# Designing a minibinder against SsrA-binding protein

SsrA-binding protein, or SmpB, partners with tmRNA to rescue stalled bacterial ribosomes. The site considered here spans strands and loops of its folded core and a helix near its C-terminus.

Target sequence: MIHKVIALNKLAKFDYSLLEVIEAGIVLTGFEVKSARLGGISIRESHVGEMQGSGELYLFNANFPEYIHATTMKQEPKRPRKLLLGRRQINKLLGQVHRKGFTIIPVQMYFNEKGIIKIEIALAQGKNVVDKRETIKLREWDREKHRVLKASS

Starting binder, 63 residues with three helices: QYNVAKVLRNIVDKMDENGAKKAIEFFDKVAKEKEKEGKPGVGQLFHLKSYAKHRLEIVKAQQ

Predicted complex (target, then binder):
């Protein structure tokens, strides 16, 4: 099970109803594994979704701080990272996102008792969803920008 | 009820580069304001910010 927590999304249970929780593997570079041992990994501003057309799930915008002892190799702290789970699990999750508009969020990342890094993800529905006023403001802002640009063309 | 997150994702999915950049700033600002005030929705706004960041990368790759 969980041996040592690497990162926790403290907002997950506060903002979402967690409908289904799943453990997945995650594809990391050697430097990212070393970074995880040192700490400072952040997942609270990340999301899980399909890489466009791939049929695979990825963790986007999770921050793995650069491992400073690797000066000759380029590191990308926020690169997308492929998640490892069963094909049936992926298809079920993608179907729920597409059909019902649910979201997939990272809950926590950890070392298991075998020393392997795993991520817990959840199919989730937002509790107190973003205010309708905020939604309307974003749509109006986007519409007015396009109107102004067209008028100046 | 009304699925606001789905509506906002659909809006982001149609944005150009400048639109995506502004959406990232908007979601970040609102999330931080809500967090400062102890209001709910912070996690959902951070999710949308991440979604908009990914949209920005898609648009950049198409150029």
């Amino acid at each position: 099970m969980i041996h040592k927590v690497i990162a926790l999304n403290k907002l997950a249970k506060f903002d979402y109803s967690l409908l289904e929780v799943i453990e997945a593997g995650i594809v990391l570079t050697g430097f990212e594994v070393k970074s995880a041992r040192l700490g400072g990994i952040s997942i609270r501003e990340s999301h899980v979704g399909e890489m466009q057309g791939s049929g695979e799930l990825y963790l986007f915008n999770a921050n793995f701080p650069e491992y400073i002892h690797a000066t000759t190799m380029k590191q990308e702290p926020k690169r997308p990272r492929k998640l490892l789970l069963g094909r049936r699990q992926i298809n079920k999750l993608l179907g729920q996102v597409h059909r019902k508009g649910f979201t997939i969020i990272p809950v926590q990342m950890y070392f298991n008792e075998k020393g392997i890094i795993k991520i817990e993800i959840a199919l989730a529905q937002g509790k107190n969803v973003v205010d309708k006023r905020e939604t309307i403001k974003l749509r109006e802002w986007d519409r007015e920008k396009h109107r102004v640009l067209k008028a100046s063309s | 009820q009304y699925n606001v997150a789905k509506v906002l994702r659909n809006i982001v999915d149609k944005m150009d580069e400048n639109g995506a950049k502004k959406a990232i700033e908007f979601f970040d600002k609102v999330a931080k304001e809500k967090e400062k005030e102890g209001k709910p929705g912070v996690g959902q706004l951070f999710h949308l910010k991440s979604y908009a960041k990914h949209r920005l990368e898609i648009v950049k790759a198409q150029q």

All structures and effects below came from computer prediction, and none was confirmed by experiment. Each design made substitutions in the incumbent, the best binder so far, and was compared with it.

## Helix 3 and the target's core

The first design was Phe46Asp, in binder helix 3, where the phenylalanine lay against target Leu11, Arg44 and Glu45. Predicted affinity fell. Aspartate formed a salt bridge with Arg44, but it lost Leu11 and sat near the like charge of Glu45, which probably outweighed the gain.

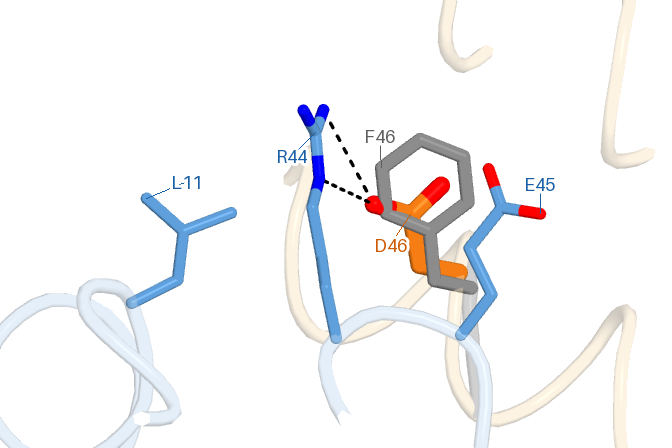
Phe46Asp beside target Leu11, Arg44 and Glu45, with the old side chain gray, the new one orange and target residues blue. Dashes in these pictures mark polar contacts in a single prediction; some don't hold up in repeat predictions, and the text doesn't count them.

Phe46Tyr revisited that ring, together with Ala20Leu at a helix 2 position with no steady target contact. The pair was computed to be unfavorable. Tyrosine kept target Leu11 and Glu45 but lost Arg44, while Leu20 stayed clear of the target. Either substitution could have been responsible.

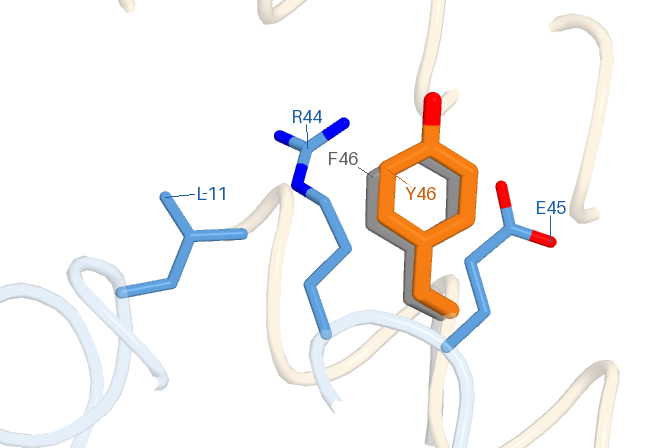
Phe46Tyr with target Leu11, Arg44 and Glu45.

Next came Asn18Trp and Gln44Trp. Binder Asn18 had no lasting contact, whereas Gln44 hydrogen-bonded to the backbone of target Asp15 and Asn128 and rested on Tyr16. Predicted affinity dropped sharply. Trp18 reached target Val148 and Ser152, and Trp44 met Tyr16 and Val130 without the glutamine's hydrogen bonds. Losing those bonds was a plausible cause, though neither substitution was tested alone.

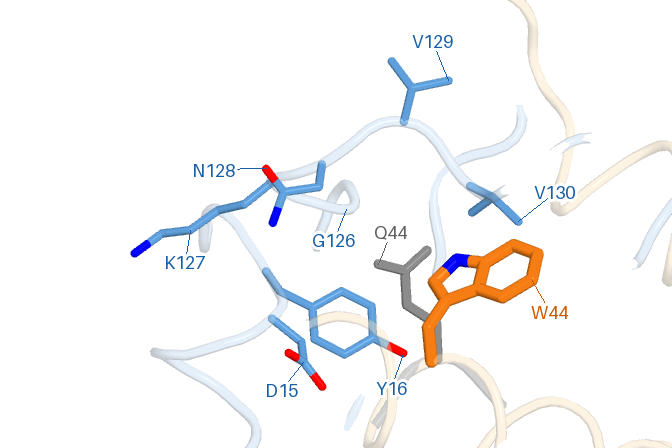
Gln44Trp among target Asp15, Tyr16, Asn128 and Val130.

## Contacts across the three helices

Lys22Glu reversed a helix 2 charge next to target Trp141, while Ile58Val shortened a helix 3 side chain touching target Gln52. Together they were expected to enhance affinity, and this design became the incumbent. Glu22 made a salt bridge with target Lys137, and Val58 had no steady contact. An acid plausibly suited this lysine-rich target helix, but the credit belonged to the pair.

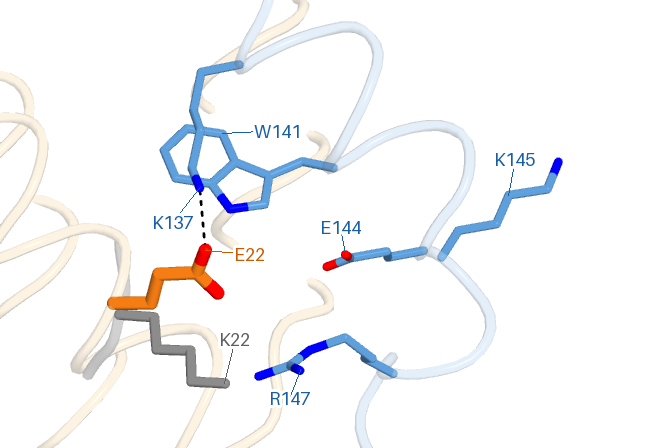
Lys22Glu near target Lys137, Trp141 and Lys145.

Ser50Thr added a methyl group in helix 3, where the serine nestled against target Ser46 and His47 and hydrogen-bonded to the histidine's side chain and backbone. The substitution was computed to be strongly unfavorable. The binder could not be placed with confidence, so there were no new contacts to interpret, and crowding was only a guess.

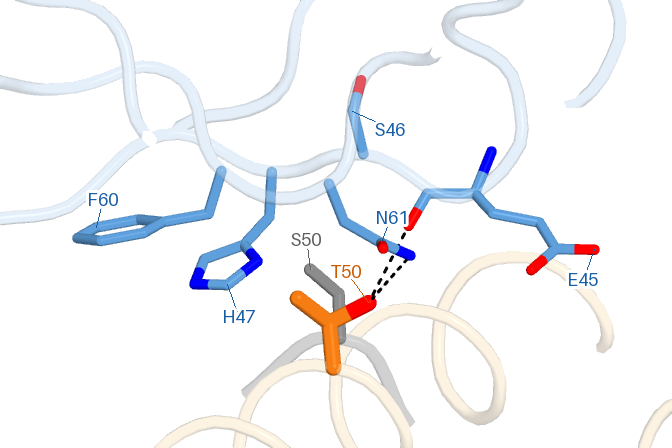
Ser50Thr with target Ser46, His47 and Asn61.

In helix 1, Arg9Ile replaced an arginine that hydrogen-bonded to target Thr103 and the backbone of Gly101 and Phe102. Predicted affinity held about level, and the incumbent stayed. Isoleucine found no steady partner, but the binder shifted and its Glu37 paired with target Arg133, perhaps compensating.

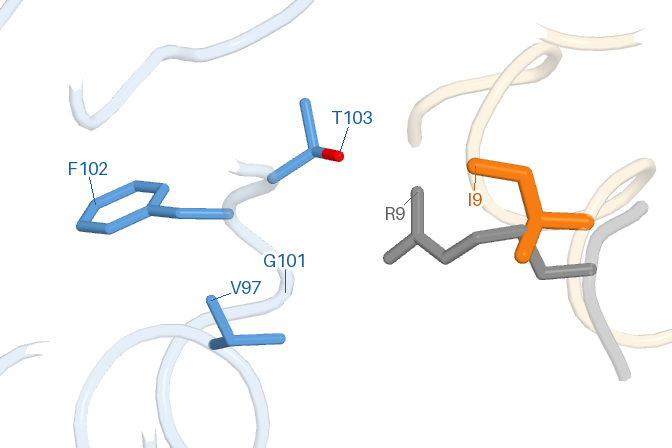
Arg9Ile near target Gly101, Phe102 and Thr103.

Phe46Leu put an aliphatic side chain where the ring touched target Leu11, Arg44 and Glu45. Predicted affinity rose, making this the incumbent. Leucine kept Arg44 and Glu45, and the binder repositioned, bringing its Ile11 against target Arg139 and Asp142 and its Phe27 against Leu138. A smaller nonpolar group may have allowed better seating without aspartate's charge conflict.

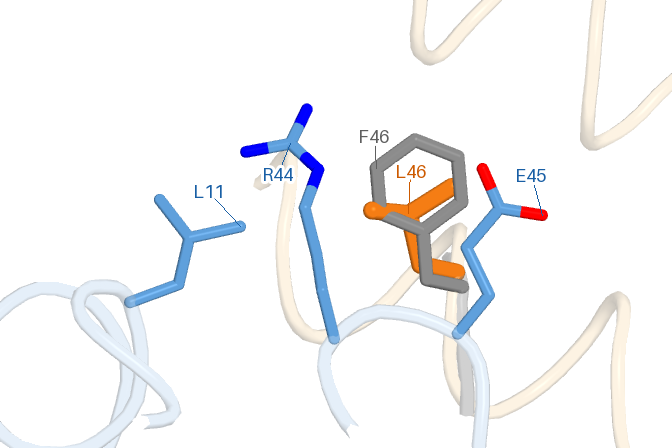
Phe46Leu beside target Leu11, Arg44 and Glu45.

## Along the target's C-terminal helix and nearby loops

Leu45Ser changed a binder residue that only grazed target Val130 and Glu134. It was computed to be neutral and was not kept. Serine hydrogen-bonded to Glu134, apparently an even trade for marginal nonpolar contact.

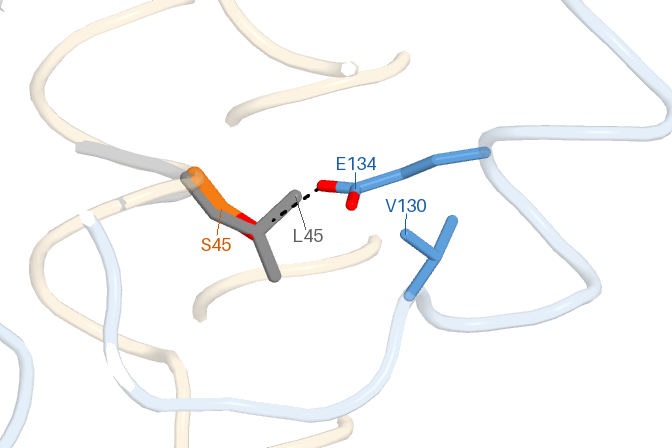
Leu45Ser with target Val130 and Glu134.

Gly19Ser added a side chain in helix 2, where glycine brushed target Lys145. Predicted affinity hardly moved, so glycine remained. The serine hydrogen-bonded to target Glu144, but such a bond must compete with water and may have been worth little.

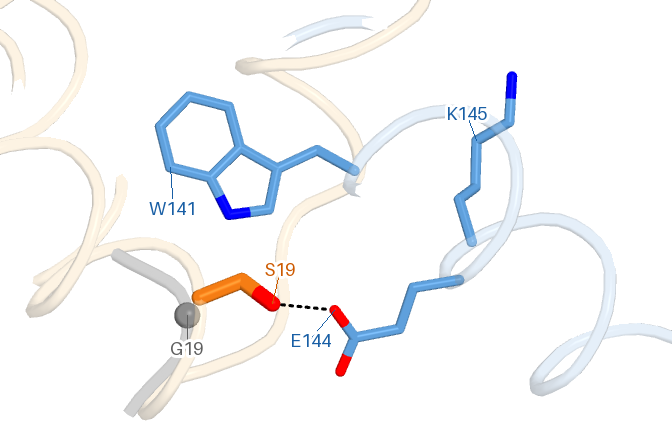
Gly19Ser near target Glu144 and Lys145.

In the loop after helix 1, Met15Leu replaced a methionine in faint contact with target Leu138. The substitution was expected to leave affinity much the same and was set aside. Leucine met target Trp141, Lys145 and Leu149, but binder Ile11 lost Leu138 and Arg139, possibly canceling the benefit.

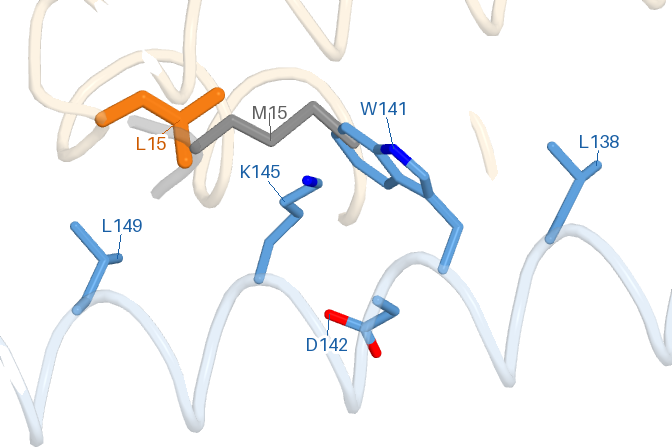
Met15Leu among target Leu138, Trp141, Lys145 and Leu149.

Asn3Gln lengthened a binder side chain resting on target Gly101. No real change in affinity was predicted, and the incumbent stood. Glutamine made no steady contact, suggesting that the original one mattered little.

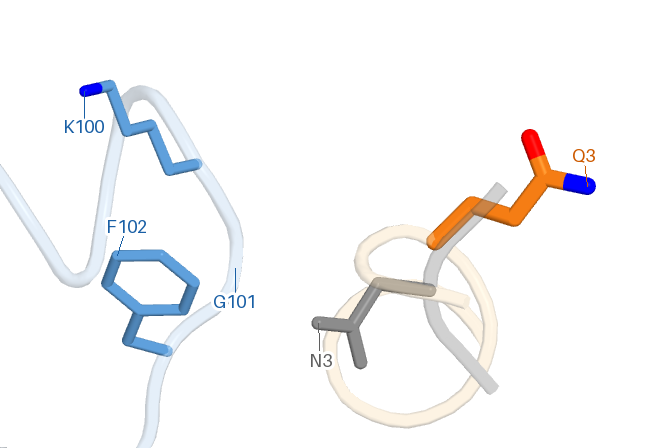
Asn3Gln beside target Gly101.

Ile11Arg brought a charge into helix 1, where isoleucine lay against target Leu138, Arg139 and Asp142. This was computed to be about neutral, so isoleucine stayed. Arginine formed a salt bridge with Asp142 and reached target His146, seemingly making up for the packing it surrendered.

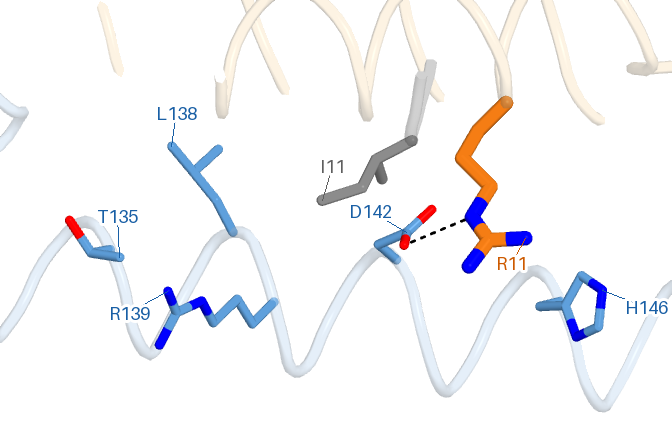
Ile11Arg with target Leu138, Arg139, Asp142 and His146.

Phe27Arg placed the same charge in helix 2, replacing a ring that touched target Leu138. Predicted affinity fell steeply. Arginine paired with target Glu134, but the Leu138 contact went, and binder Phe26 lost target Trp141. The salt bridge was probably a poor substitute for an aromatic group supporting this nonpolar patch.

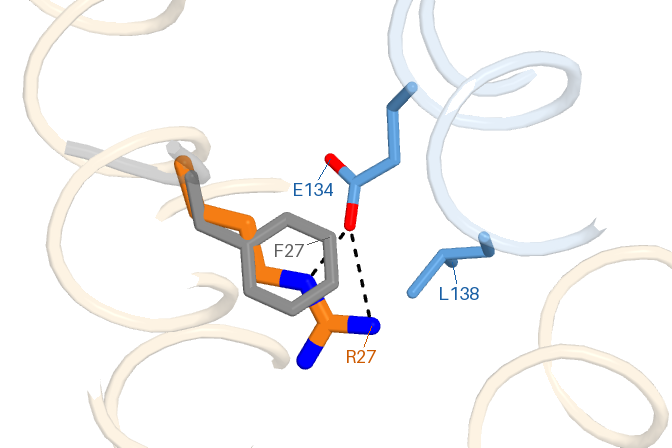
Phe27Arg near target Glu134 and Leu138.

Glu22Leu removed a binder acid that by then leaned on target Trp141 and formed a salt bridge with Lys145. It was expected to reduce affinity. Leucine touched both residues but could not pair with the lysine, implying that the negative charge mattered.

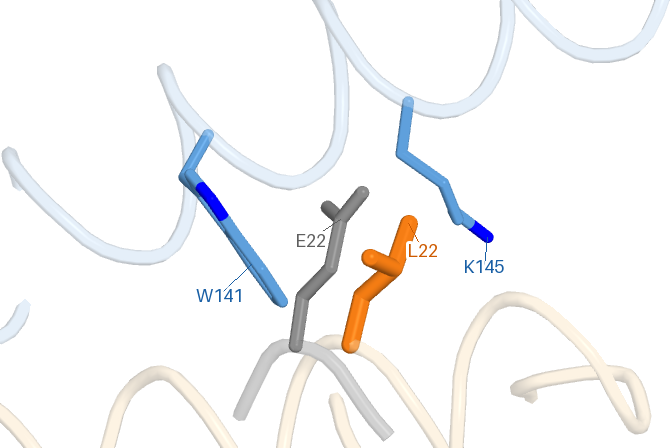
Glu22Leu beside target Trp141 and Lys145.

## The strand face and the binder's rim

His54Gln exchanged a helix 3 ring that sat against target Phe60. Predicted affinity was essentially unchanged, and histidine was retained. Glutamine also touched Phe60, so the contact did not appear to require a ring.

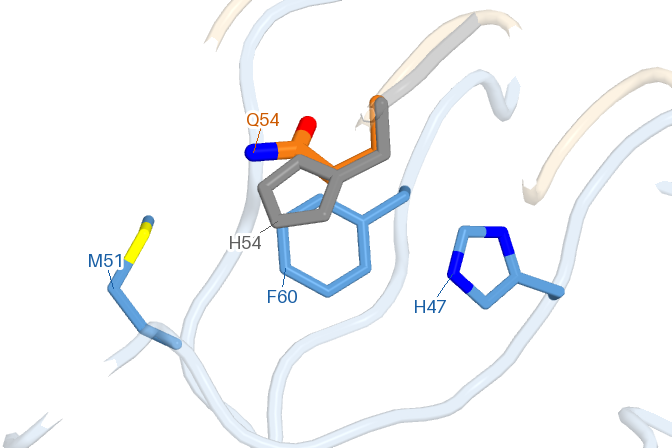
His54Gln with target His47, Met51 and Phe60.

Gly19Ser and Ala20Leu were then combined, at binder positions where glycine skimmed target Lys145 and alanine had no steady partner. The combination was computed to be unfavorable. Ser19 only grazed target Trp141 and Lys145, and Leu20 remained out of contact. Since Gly19Ser alone had been neutral, suspicion fell on the leucine, also present in the unfavorable Phe46Tyr design. The contacts did not explain why.

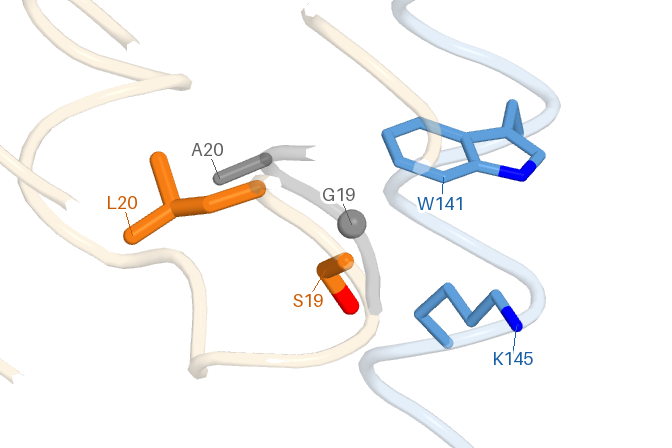
Gly19Ser and Ala20Leu near target Trp141 and Lys145.

Leu8Lys put a long, charged side chain in helix 1, where leucine touched target Val130 and Leu138. Predicted affinity rose, and the design took over as incumbent. Lysine hydrogen-bonded to target Thr103, while binder Tyr2 gained Leu138 and a hydrogen bond to Asp142. Binder Lys6 and Arg9 lost bonds to the target backbone, so the advantage may have come from rearranged contacts along helix 1.

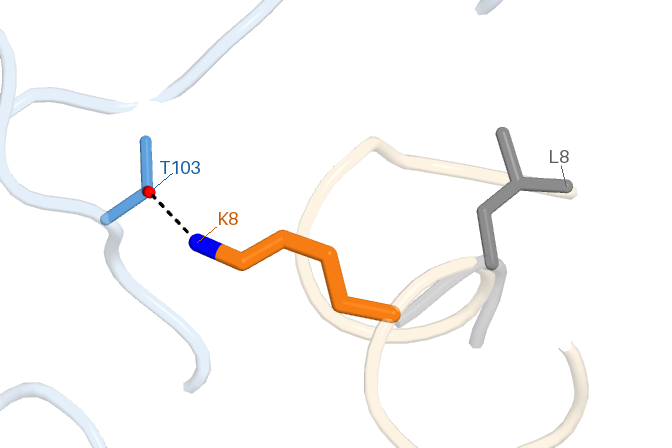
Leu8Lys beside target Thr103, with the old binder laid onto the new pose.

Ser50Thr was tried again in this background. The binder's serine now fitted against target Ser46, His47 and Asn61, hydrogen-bonding to His47, Asn61 and the Glu45 backbone. The substitution was expected to reduce affinity greatly. Threonine kept bonds to Glu45 and Asn61 but lost the His47 bond and the Ser46 contact, and the binder's own His47 lost its bond to target Thr103. Both threonine designs were consistent with a site too tight for an extra methyl group.

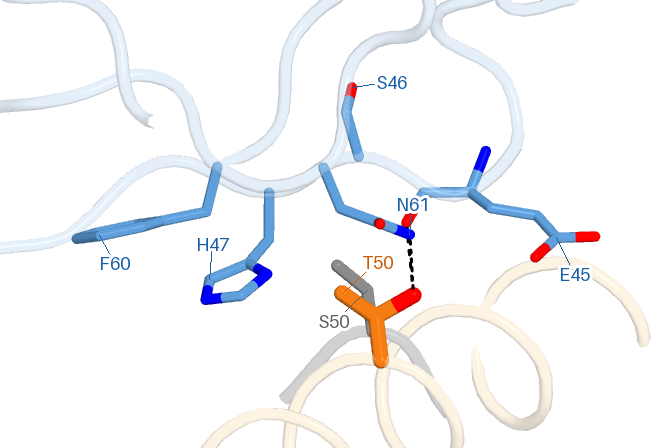
Ser50Thr among target Glu45, Ser46, His47 and Asn61.

## What this target wants from a binder

The best design carried Leu8Lys, Lys22Glu, Phe46Leu and Ile58Val. Its predicted affinity was far above that of the starting binder, and its interface was modelled with confidence.

Final sequence: QYNVAKVKRNIVDKMDENGAKEAIEFFDKVAKEKEKEGKPGVGQLLHLKSYAKHRLEVVKAQQ

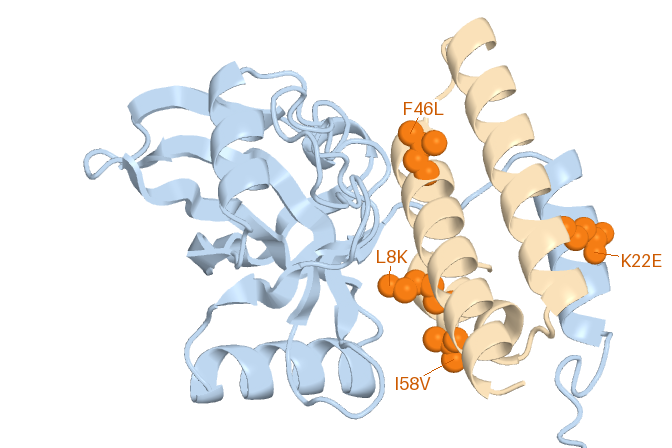
The whole final complex, with the target pale blue, the binder pale orange and side chains that differ from the start as orange spheres.

Against the target's core, the predictions favored a small hydroxyl side chain at binder position 50, with serine far ahead of threonine, and a modest nonpolar leucine at 46. They also supported keeping Gln44, though it was only replaced as part of a pair. The backbone of binder residues 41 to 43 hydrogen-bonded to target Asp15 in both the starting and final models, but was never varied.

Along the target's C-terminal helix, the predictions favored phenylalanine at binder position 27, by target Leu138 and Trp141, and glutamate at 22, within reach of target Lys137 or Lys145. At binder position 8, they preferred a lysine able to reach target Thr103. Binder positions 3, 9, 11, 15, 19, 45 and 54 each tolerated the alternative tried.

The predictions argued against branching at binder position 50, an acid at 46 and arginine at 27, and less directly against bulk at 20 or 44. A new salt bridge was no guarantee of higher predicted affinity when it displaced nonpolar contact or brought like charges together.